User: A tryptophan sits just ahead of the paired cysteines in my target, a thioredoxin from Sutterellaceae. How does this nanobody meet it?

Target: MSDIVHLNDSNYETETAQGVVVVDFWAPWCGPCRALAPHLEAAAQKFDGKLRIAKYNVDEANEYAAKLGIRSIPTLVVYENGQPIQQHVGSMGQSQLEDFLNQFV

Starting nanobody: QVQLQESGGGLVQAGGSLRLSCVASGRTSVIYARVWFRQAPGKERKFVAAIDGDETFYAESVKGRFTISRDNAKNTVHLQMNSLKPEDTAVYYCHSEDYASTEVYWGKGTQVTVSS

Predicted structure:
């Protein structure tokens, strides 16, 4: 079973350095973030071996949200080999999320 | 457009209490959560507490001391701050987003200063 890694400011660069990594910027108080979470869990299983999904709680950390100019949540940022190549602002349904992720595999 | 206005800040001695208010005006039906952040001089803004519907959320550093509540009739959220410490000194900001996550709203902030 694929595990979603939880990022903080100390492991962010290491965890996003290689391959395709999709980072979910979220917070517990965010209703749309909570709606997205089960879709991310399903996608982590479906895309196992093709990309990784990680989560960055903006209530607990801020450095990388600030560097990327993240102003609203949820926001997904796609990394390819350590470089941010795409982002999506707002929640998504399951099929919408899968369509989005298929662009990077 | 939504506007957020904080009030209730001030100077208080350690161990004291303050009650902050955040009034929302304008198209308030598009926002769902109300969130308090604080920013000490030279530091980044940090999450303090949030309310979304009937659910409440607190930063670990304020649990048991701060209580967030809402008055929907007045589009107002309150932050009751008890057992205040000097490290609670900061500008406190009210924050919200619309449900579609396309707009964000911030108040101008209210200063809280806790002296030893």
């Amino acid at each position: 079973m694929s595990d979603i890694v939880h990022l903080n400011d100390s492991n962010y660069e290491t965890e996003t350095a290689q391959g395709v990594v999709v980072v979910d910027f979220w917070a517990p108080w965010c209703g749309p973030c909570r709606a997205l979470a089960p879709h991310l869990e399903a996608a982590a299983q479906k895309f196992d071996g093709k990309l990784r999904i990680a989560k960055y709680n903006v209530d607990e950390a801020n450095e990388y949200a600030a560097k990327l100019g993240i102003r609203s949540i949820p926001t997904l940022v796609v990394y390819e080999n350590g470089q941010p190549i795409q982002q999506h602002v707002g929640s998504m349904g399951q099929s919408q999320l899968e369509d989005f992720l298929n662009q990077f595999v | 457009q939504v506007q957020l206005q904080e009030s209730g800040g001030g100077l208080v001695q350690a161990g004291g209490s303050l009650r902050l208010s955040c009034v929302a005006s304008g198209r308030t039906s598009v926002i769902y959560a109300r969130v308090w952040f604080r920013q000490a001089p030279g530091k980044e803004r940090k999450f303090v507490a949030a309310i979304d519907g009937d659910e409440t959320f607190y930063a670990e550093s304020v649990k048991g001391r701060f209580t967030i509540s809402r008055d929907n009739a007045k589009n107002t959220v309150h932050l009751q701050m008890n057992s205040l410490k000097p490290e609670d000194t900061a500008v406190y900001y009210c924050h919200s987003e619309d449900y579609a996550s396309t707009e964000v709203y911030w108040g101008k902030g209210t200063q809280v200063t806790v002296s030893s």

Reply: Every structure and binding outcome here is computed; none is measured. With each chain numbered sequentially, not by an antibody scheme, that tryptophan is target W29, and binder V35, F47, A50 and F57 gather around it. Binder D52 and E55 form salt bridges with target R34, and framework residue E44 hydrogen-bonds to target N62. From the binder's CDR3 loop, E97, S101 and V104 meet the target stretch at S72 and I73. Each step is judged against the incumbent, the best design so far.

User: Is the A50→Y + E97→F variant a stronger binder than the starting design?

Reply: No, it is predicted to be far weaker. Binder A50, in CDR2, lies against target W29, while E97 rests on target S72 and hydrogen-bonds to the I73 backbone. The variant has no reliable pose. Two new rings may crowd the interface, and phenylalanine cannot supply that hydrogen bond, but this step cannot separate the swaps.

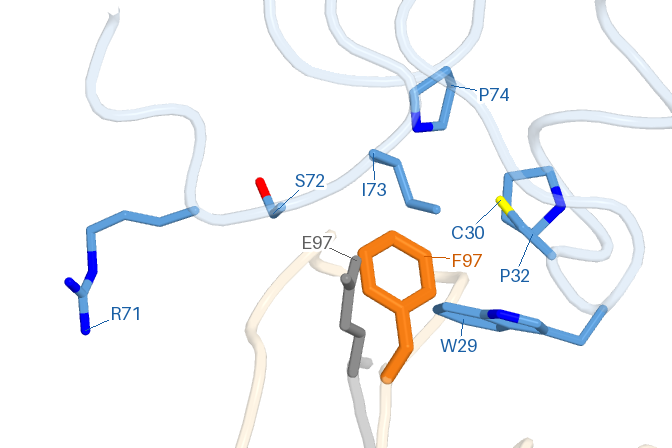
E97→F overlaid on the earlier pose, with the old side chain gray, the new one orange and target residues, including S72 and I73, blue. The close-ups each come from a single predicted structure, whose polar contacts are dashed; the text counts only contacts that most of the models share.

User: Hypothetically, would S101→R make binding worse or better?

Reply: Worse, by prediction. Binder S101 hydrogen-bonds to the backbone of target I73 and, through its own backbone, to target S72. Arginine keeps no lasting contact, perhaps because it is too long to fit there. New contacts elsewhere, including binder Y99 on target C30 and binder T102 on target V89, do not compensate.

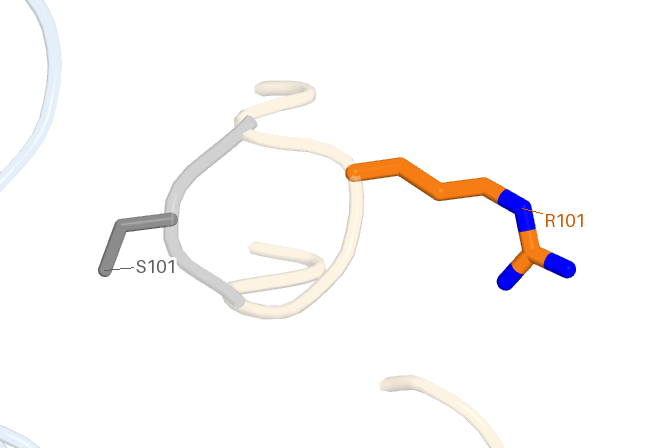
S101→R with the old binder overlaid on the new pose, and no target residue near enough to draw.

User: S101→A: good idea or bad idea for binding?

Reply: Good idea: predicted affinity rises, and this becomes the incumbent. Alanine gives up the hydrogen bond to target I73 but keeps the one from its own backbone to target S72. A small methyl group may be easier to bury here than a hydroxyl, though the contacts alone don't explain the gain.

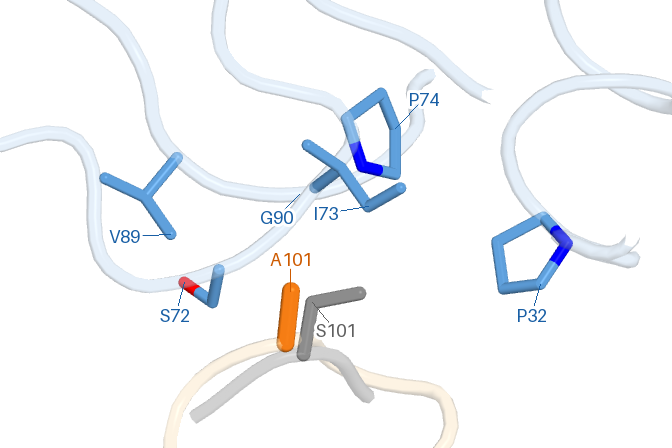
S101→A beside target S72, I73, P74 and V89.

User: What's the verdict on V35→E?

Reply: Unfavourable, with much weaker predicted binding. Binder V35, in CDR1, offers a nonpolar surface to target W29. With glutamate, no dependable complex emerges, probably because a charge must shed its water to lie against the indole ring.

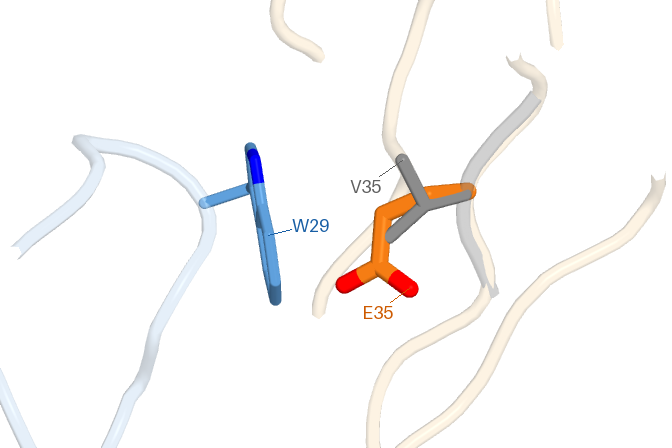
V35→E overlaid on the earlier pose, beside target W29.

User: Assume F57→D is introduced. Is binding predicted to drop?

Reply: Yes, it's predicted to drop steeply. The ring of binder F57, in CDR2, covers target P28 and W29, and with aspartate the nanobody's placement becomes uncertain. A short, charged side chain seems a poor partner for those two rings.

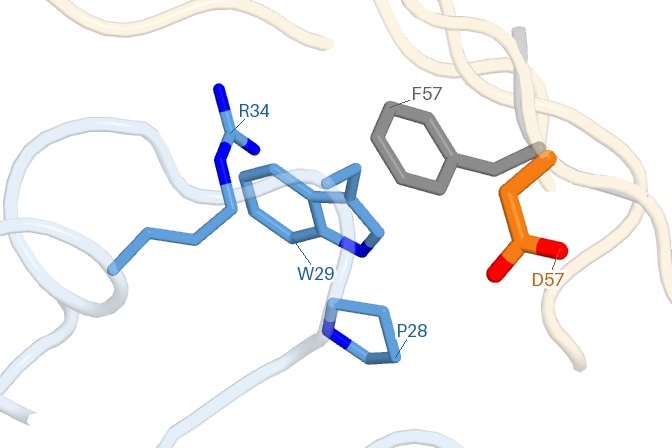
F57→D overlaid on the earlier pose, near target P28, W29 and R34.

User: Is the Y32→Q variant a stronger binder than the incumbent?

Reply: No, it is modelled as far weaker. In the incumbent, Y32 of CDR1 leans on target C30 and P32. Glutamine yields no convincing pose. It can hydrogen-bond, but lacks the broad, flat face that this patch appears to favour.

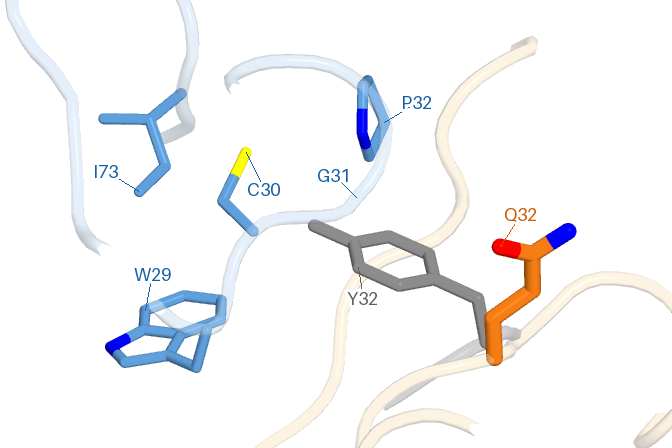
Y32→Q overlaid on the earlier pose, near target C30, G31 and P32.

User: Would E55→D + F57→V make this binder worse or better?

Reply: Much worse in the prediction. Both CDR2 side chains shrink: E55, which pairs with target R34, and F57, which covers target P28 and W29. No clear binding arrangement remains. Keeping charge and hydrophobicity may not be enough without reach, although neither swap can be blamed alone.

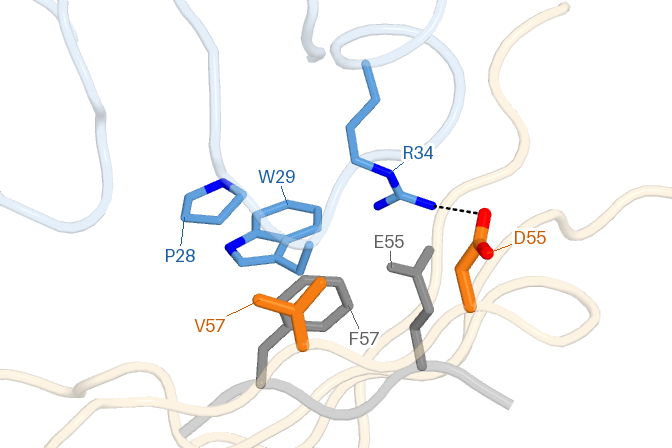
E55→D + F57→V with target P28, W29 and R34.

User: And Y32→D, good idea or bad?

Reply: Bad idea; computed binding drops. Aspartate loses the tyrosine's hold on target C30 and P32, and the nanobody shifts. Binder E97 lets go of target S72 and I73, and binder A101 loses its bond to S72. This suggests that the CDR1 ring also helps keep CDR3 in position.

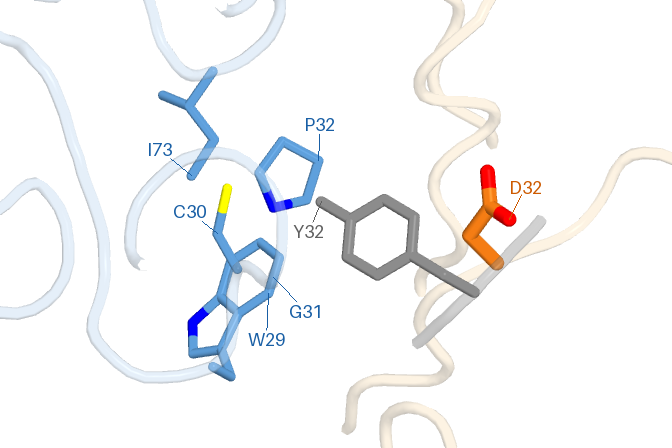
Y32→D with target C30, P32 and I73.

User: What's the verdict on A50→S + V104→A?

Reply: Unfavourable, with a large predicted loss. Binder A50 touches target W29 and binder V104 touches target S72, whereas the variant cannot be placed with confidence. Added polarity beside the tryptophan, reduced packing in CDR3, or both could be responsible.

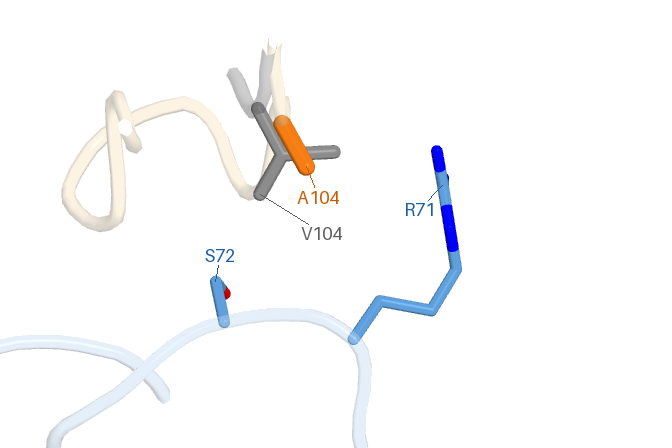
V104→A overlaid on the earlier pose, beside target R71 and S72.

User: Suppose F57→L goes in. Is binding expected to drop?

Reply: Yes, it's expected to fall sharply. Binder F57's fit against target P28 and W29 gives way to an unsettled pose. Since leucine is also hydrophobic, the likely requirement is the size and flatness of an aromatic ring, which stacks well against proline and tryptophan.

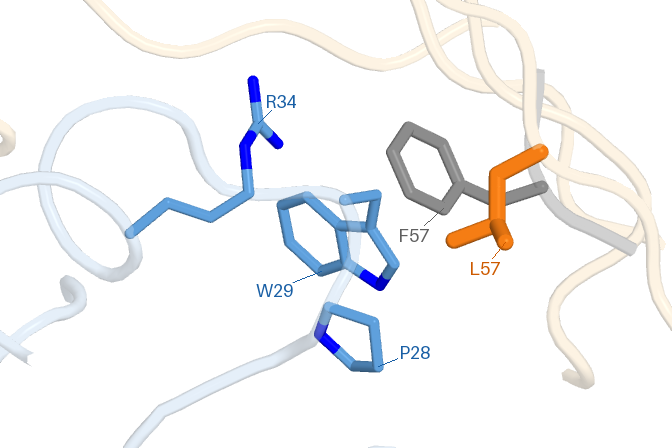
F57→L with target P28, W29 and R34.

User: Does Y32→E give a stronger binder than the incumbent?

Reply: No, a far weaker one by prediction. Without the tyrosine on target C30 and P32, there is no trustworthy pose. Neutral glutamine also fares badly, so the missing ring explains the three replacements better than charge does.

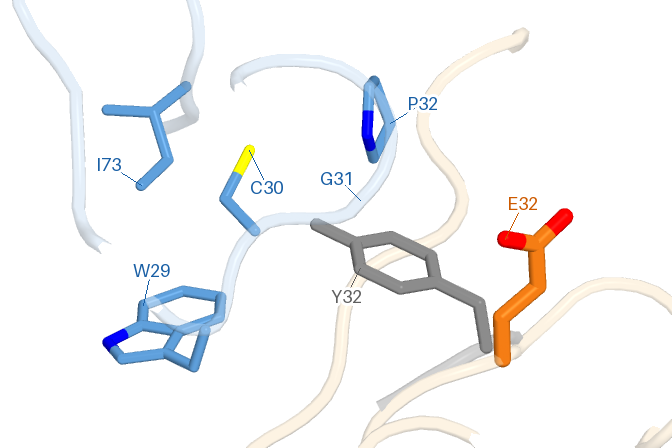
Y32→E overlaid on the earlier pose, near target C30, G31 and P32.

User: Hypothetically, is binding worse or better with Y99→D?

Reply: Far worse, as modelled. Binder Y99, in CDR3, rests against target P32 at the start of a helix. Aspartate leaves the complex poorly defined, plausibly because it puts a charge where a ring meets a nonpolar proline.

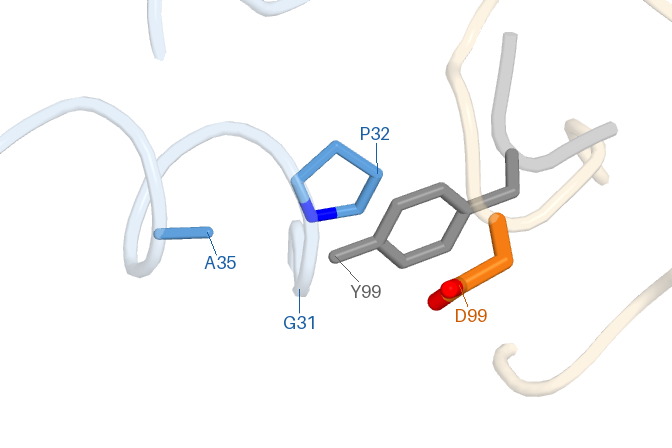
Y99→D with target G31, P32 and A35.

User: E97→Q: good idea or bad idea?

Reply: Good idea, as predicted affinity rises; Q97 joins A101 in the incumbent. Glutamine keeps the hydrogen bond to the target I73 backbone and now nestles against I73 instead of S72. Its amide can both donate and accept hydrogen bonds, and probably costs less to bury beside isoleucine than a carboxylate does.

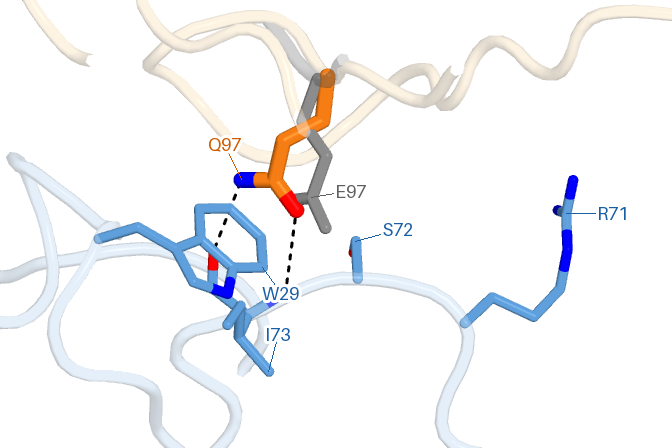
E97→Q with target W29, R71, S72 and I73.

User: What's the verdict on S29→F + T102→Y?

Reply: Unfavourable, with far weaker computed binding. Binder position 29, in CDR1, has no stable contact before or after. In CDR3, Y102 reaches target V89, where threonine makes no lasting contact. Binder Q97 gains target S72 and binder Y99 trades target G31 for C30, but binder Y32 comes off target C30 and P32. That exchange may cost more than it returns.

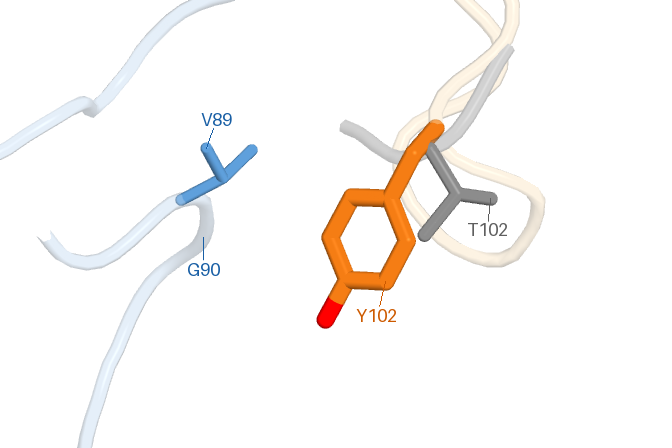
T102→Y beside target V89 and G90.

User: Assume T102→Y is introduced alone. Is binding predicted to drop?

Reply: Yes, it's predicted to drop, though less severely. The new ring lies on target V89 and G90, and the same rearrangement follows, including the release of binder Y32. So T102→Y is enough to cause that change. S29→F apparently deepens the loss, for reasons the contacts don't reveal.

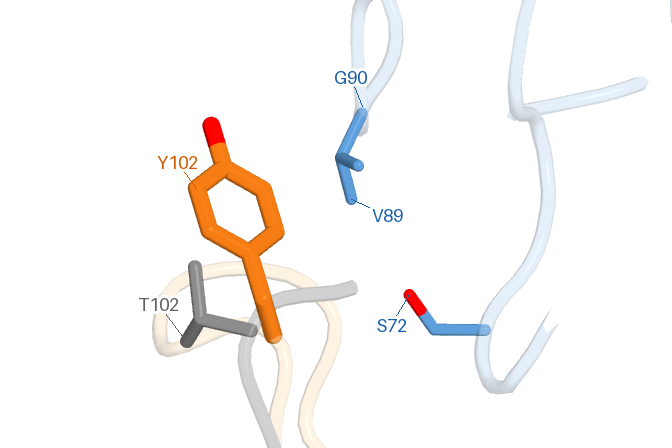
T102→Y with target S72, V89 and G90.

User: Is Y99→G + T102→Y stronger than the incumbent?

Reply: No, weaker in the prediction. Binder Y99 covers target G31 and P32, while glycine only grazes P32, and binder Y102 hardly reaches target V89. Because T102→Y also loses by itself, the cost of removing the Y99 ring is unclear.

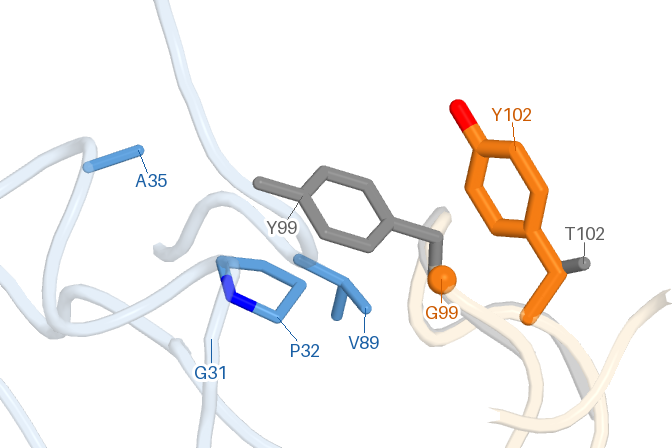
Y99→G + T102→Y with target G31, P32, A35 and V89.

User: Would E55→L + A100→E make binding worse or better?

Reply: Better, as computed, and both swaps enter the incumbent. Binder E55's salt bridge to target R34 becomes a glancing touch from leucine, while binder position 100 only brushes target G90, before and after. These contacts don't account for the gain, and neither swap can take the credit alone. The E55 bridge is at least dispensable in this combination.

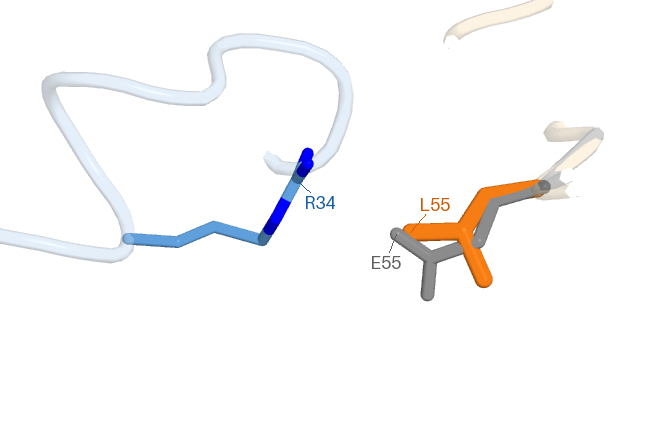
E55→L beside target R34.

User: D52→L + Y99→V: good or bad for binding?

Reply: Bad; predicted binding falls a long way, with no credible pose. The swaps remove binder D52's salt bridge, the remaining one to target R34, along with the ring on target G31 and P32. Either loss could matter, and their shares are unknown.

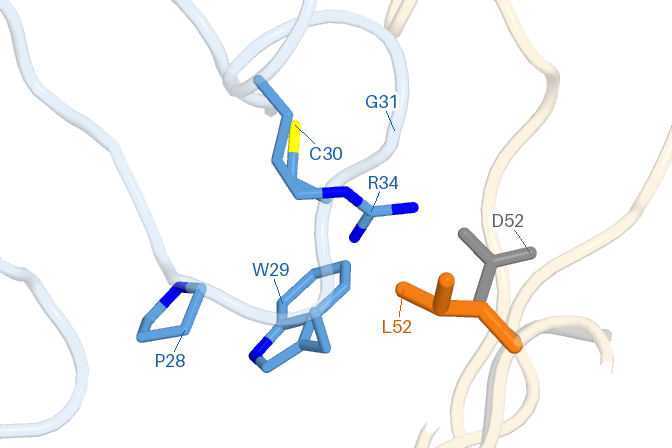
D52→L overlaid on the earlier pose, near target W29, G31 and R34.

User: What's the verdict on Q97→F?

Reply: Unfavourable: modelled binding is much weaker, and the pose is uncertain. Binder Q97 both touches target I73 and hydrogen-bonds to its backbone. Phenylalanine probably adds too much bulk while leaving that backbone without a polar partner.

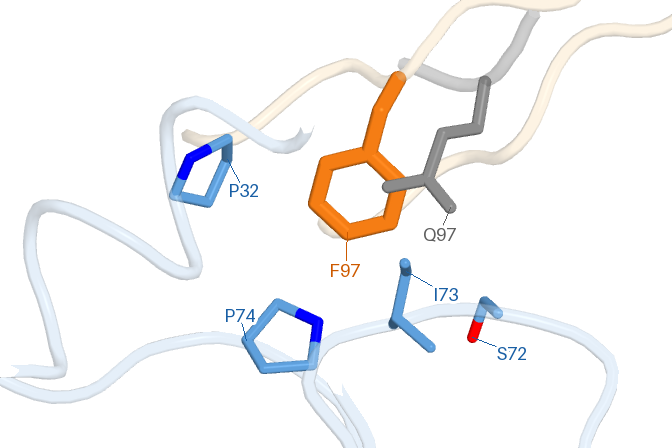
Q97→F with target P32, S72, I73 and P74.

User: Which design comes out best overall?

Reply: The incumbent carrying E55→L + E97→Q + A100→E + S101→A. It is predicted to bind far better than the start, with a confidently modelled interface.

Final nanobody: QVQLQESGGGLVQAGGSLRLSCVASGRTSVIYARVWFRQAPGKERKFVAAIDGDLTFYAESVKGRFTISRDNAKNTVHLQMNSLKPEDTAVYYCHSQDYEATEVYWGKGTQVTVSS

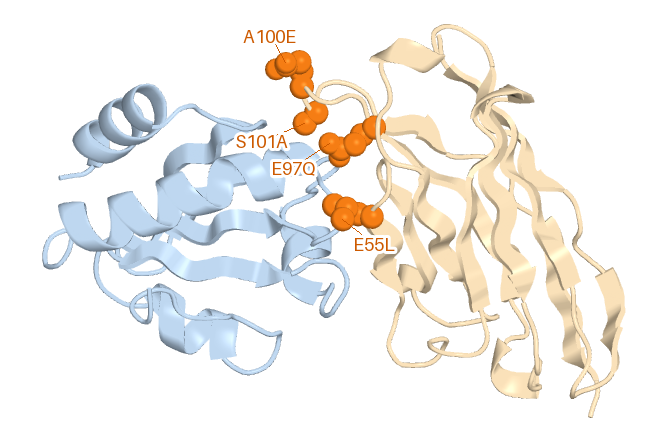
The whole final complex, with the target pale blue, the binder pale orange and the side chains that differ from the start as orange spheres.

User: So what does this target want from a binder?

Reply: The predictions favour a nonpolar cradle for target W29, built from binder V35, F47, A50 and F57, with an aromatic ring at 57. They also favour the tyrosines at binder 32 and 99 against target C30, G31 and P32, with firmer evidence for Y32.

Along target R71 to I73, they prefer a neutral hydrogen-bonding amide at binder 97 and a small alanine at 101, with V104 packing alongside. Binder D52 keeps its salt bridge to target R34, and binder E44 its hydrogen bond to target N62, though neither is tested alone. Binder L55 and E100 are supported only as a pair.

On the binder, the predictions argue against acidic side chains at 32, 35, 57 or 99, against leucine as a stand-in for F57, and against bulky residues at 97, 101 or 102, even when the extra bulk brings new contacts.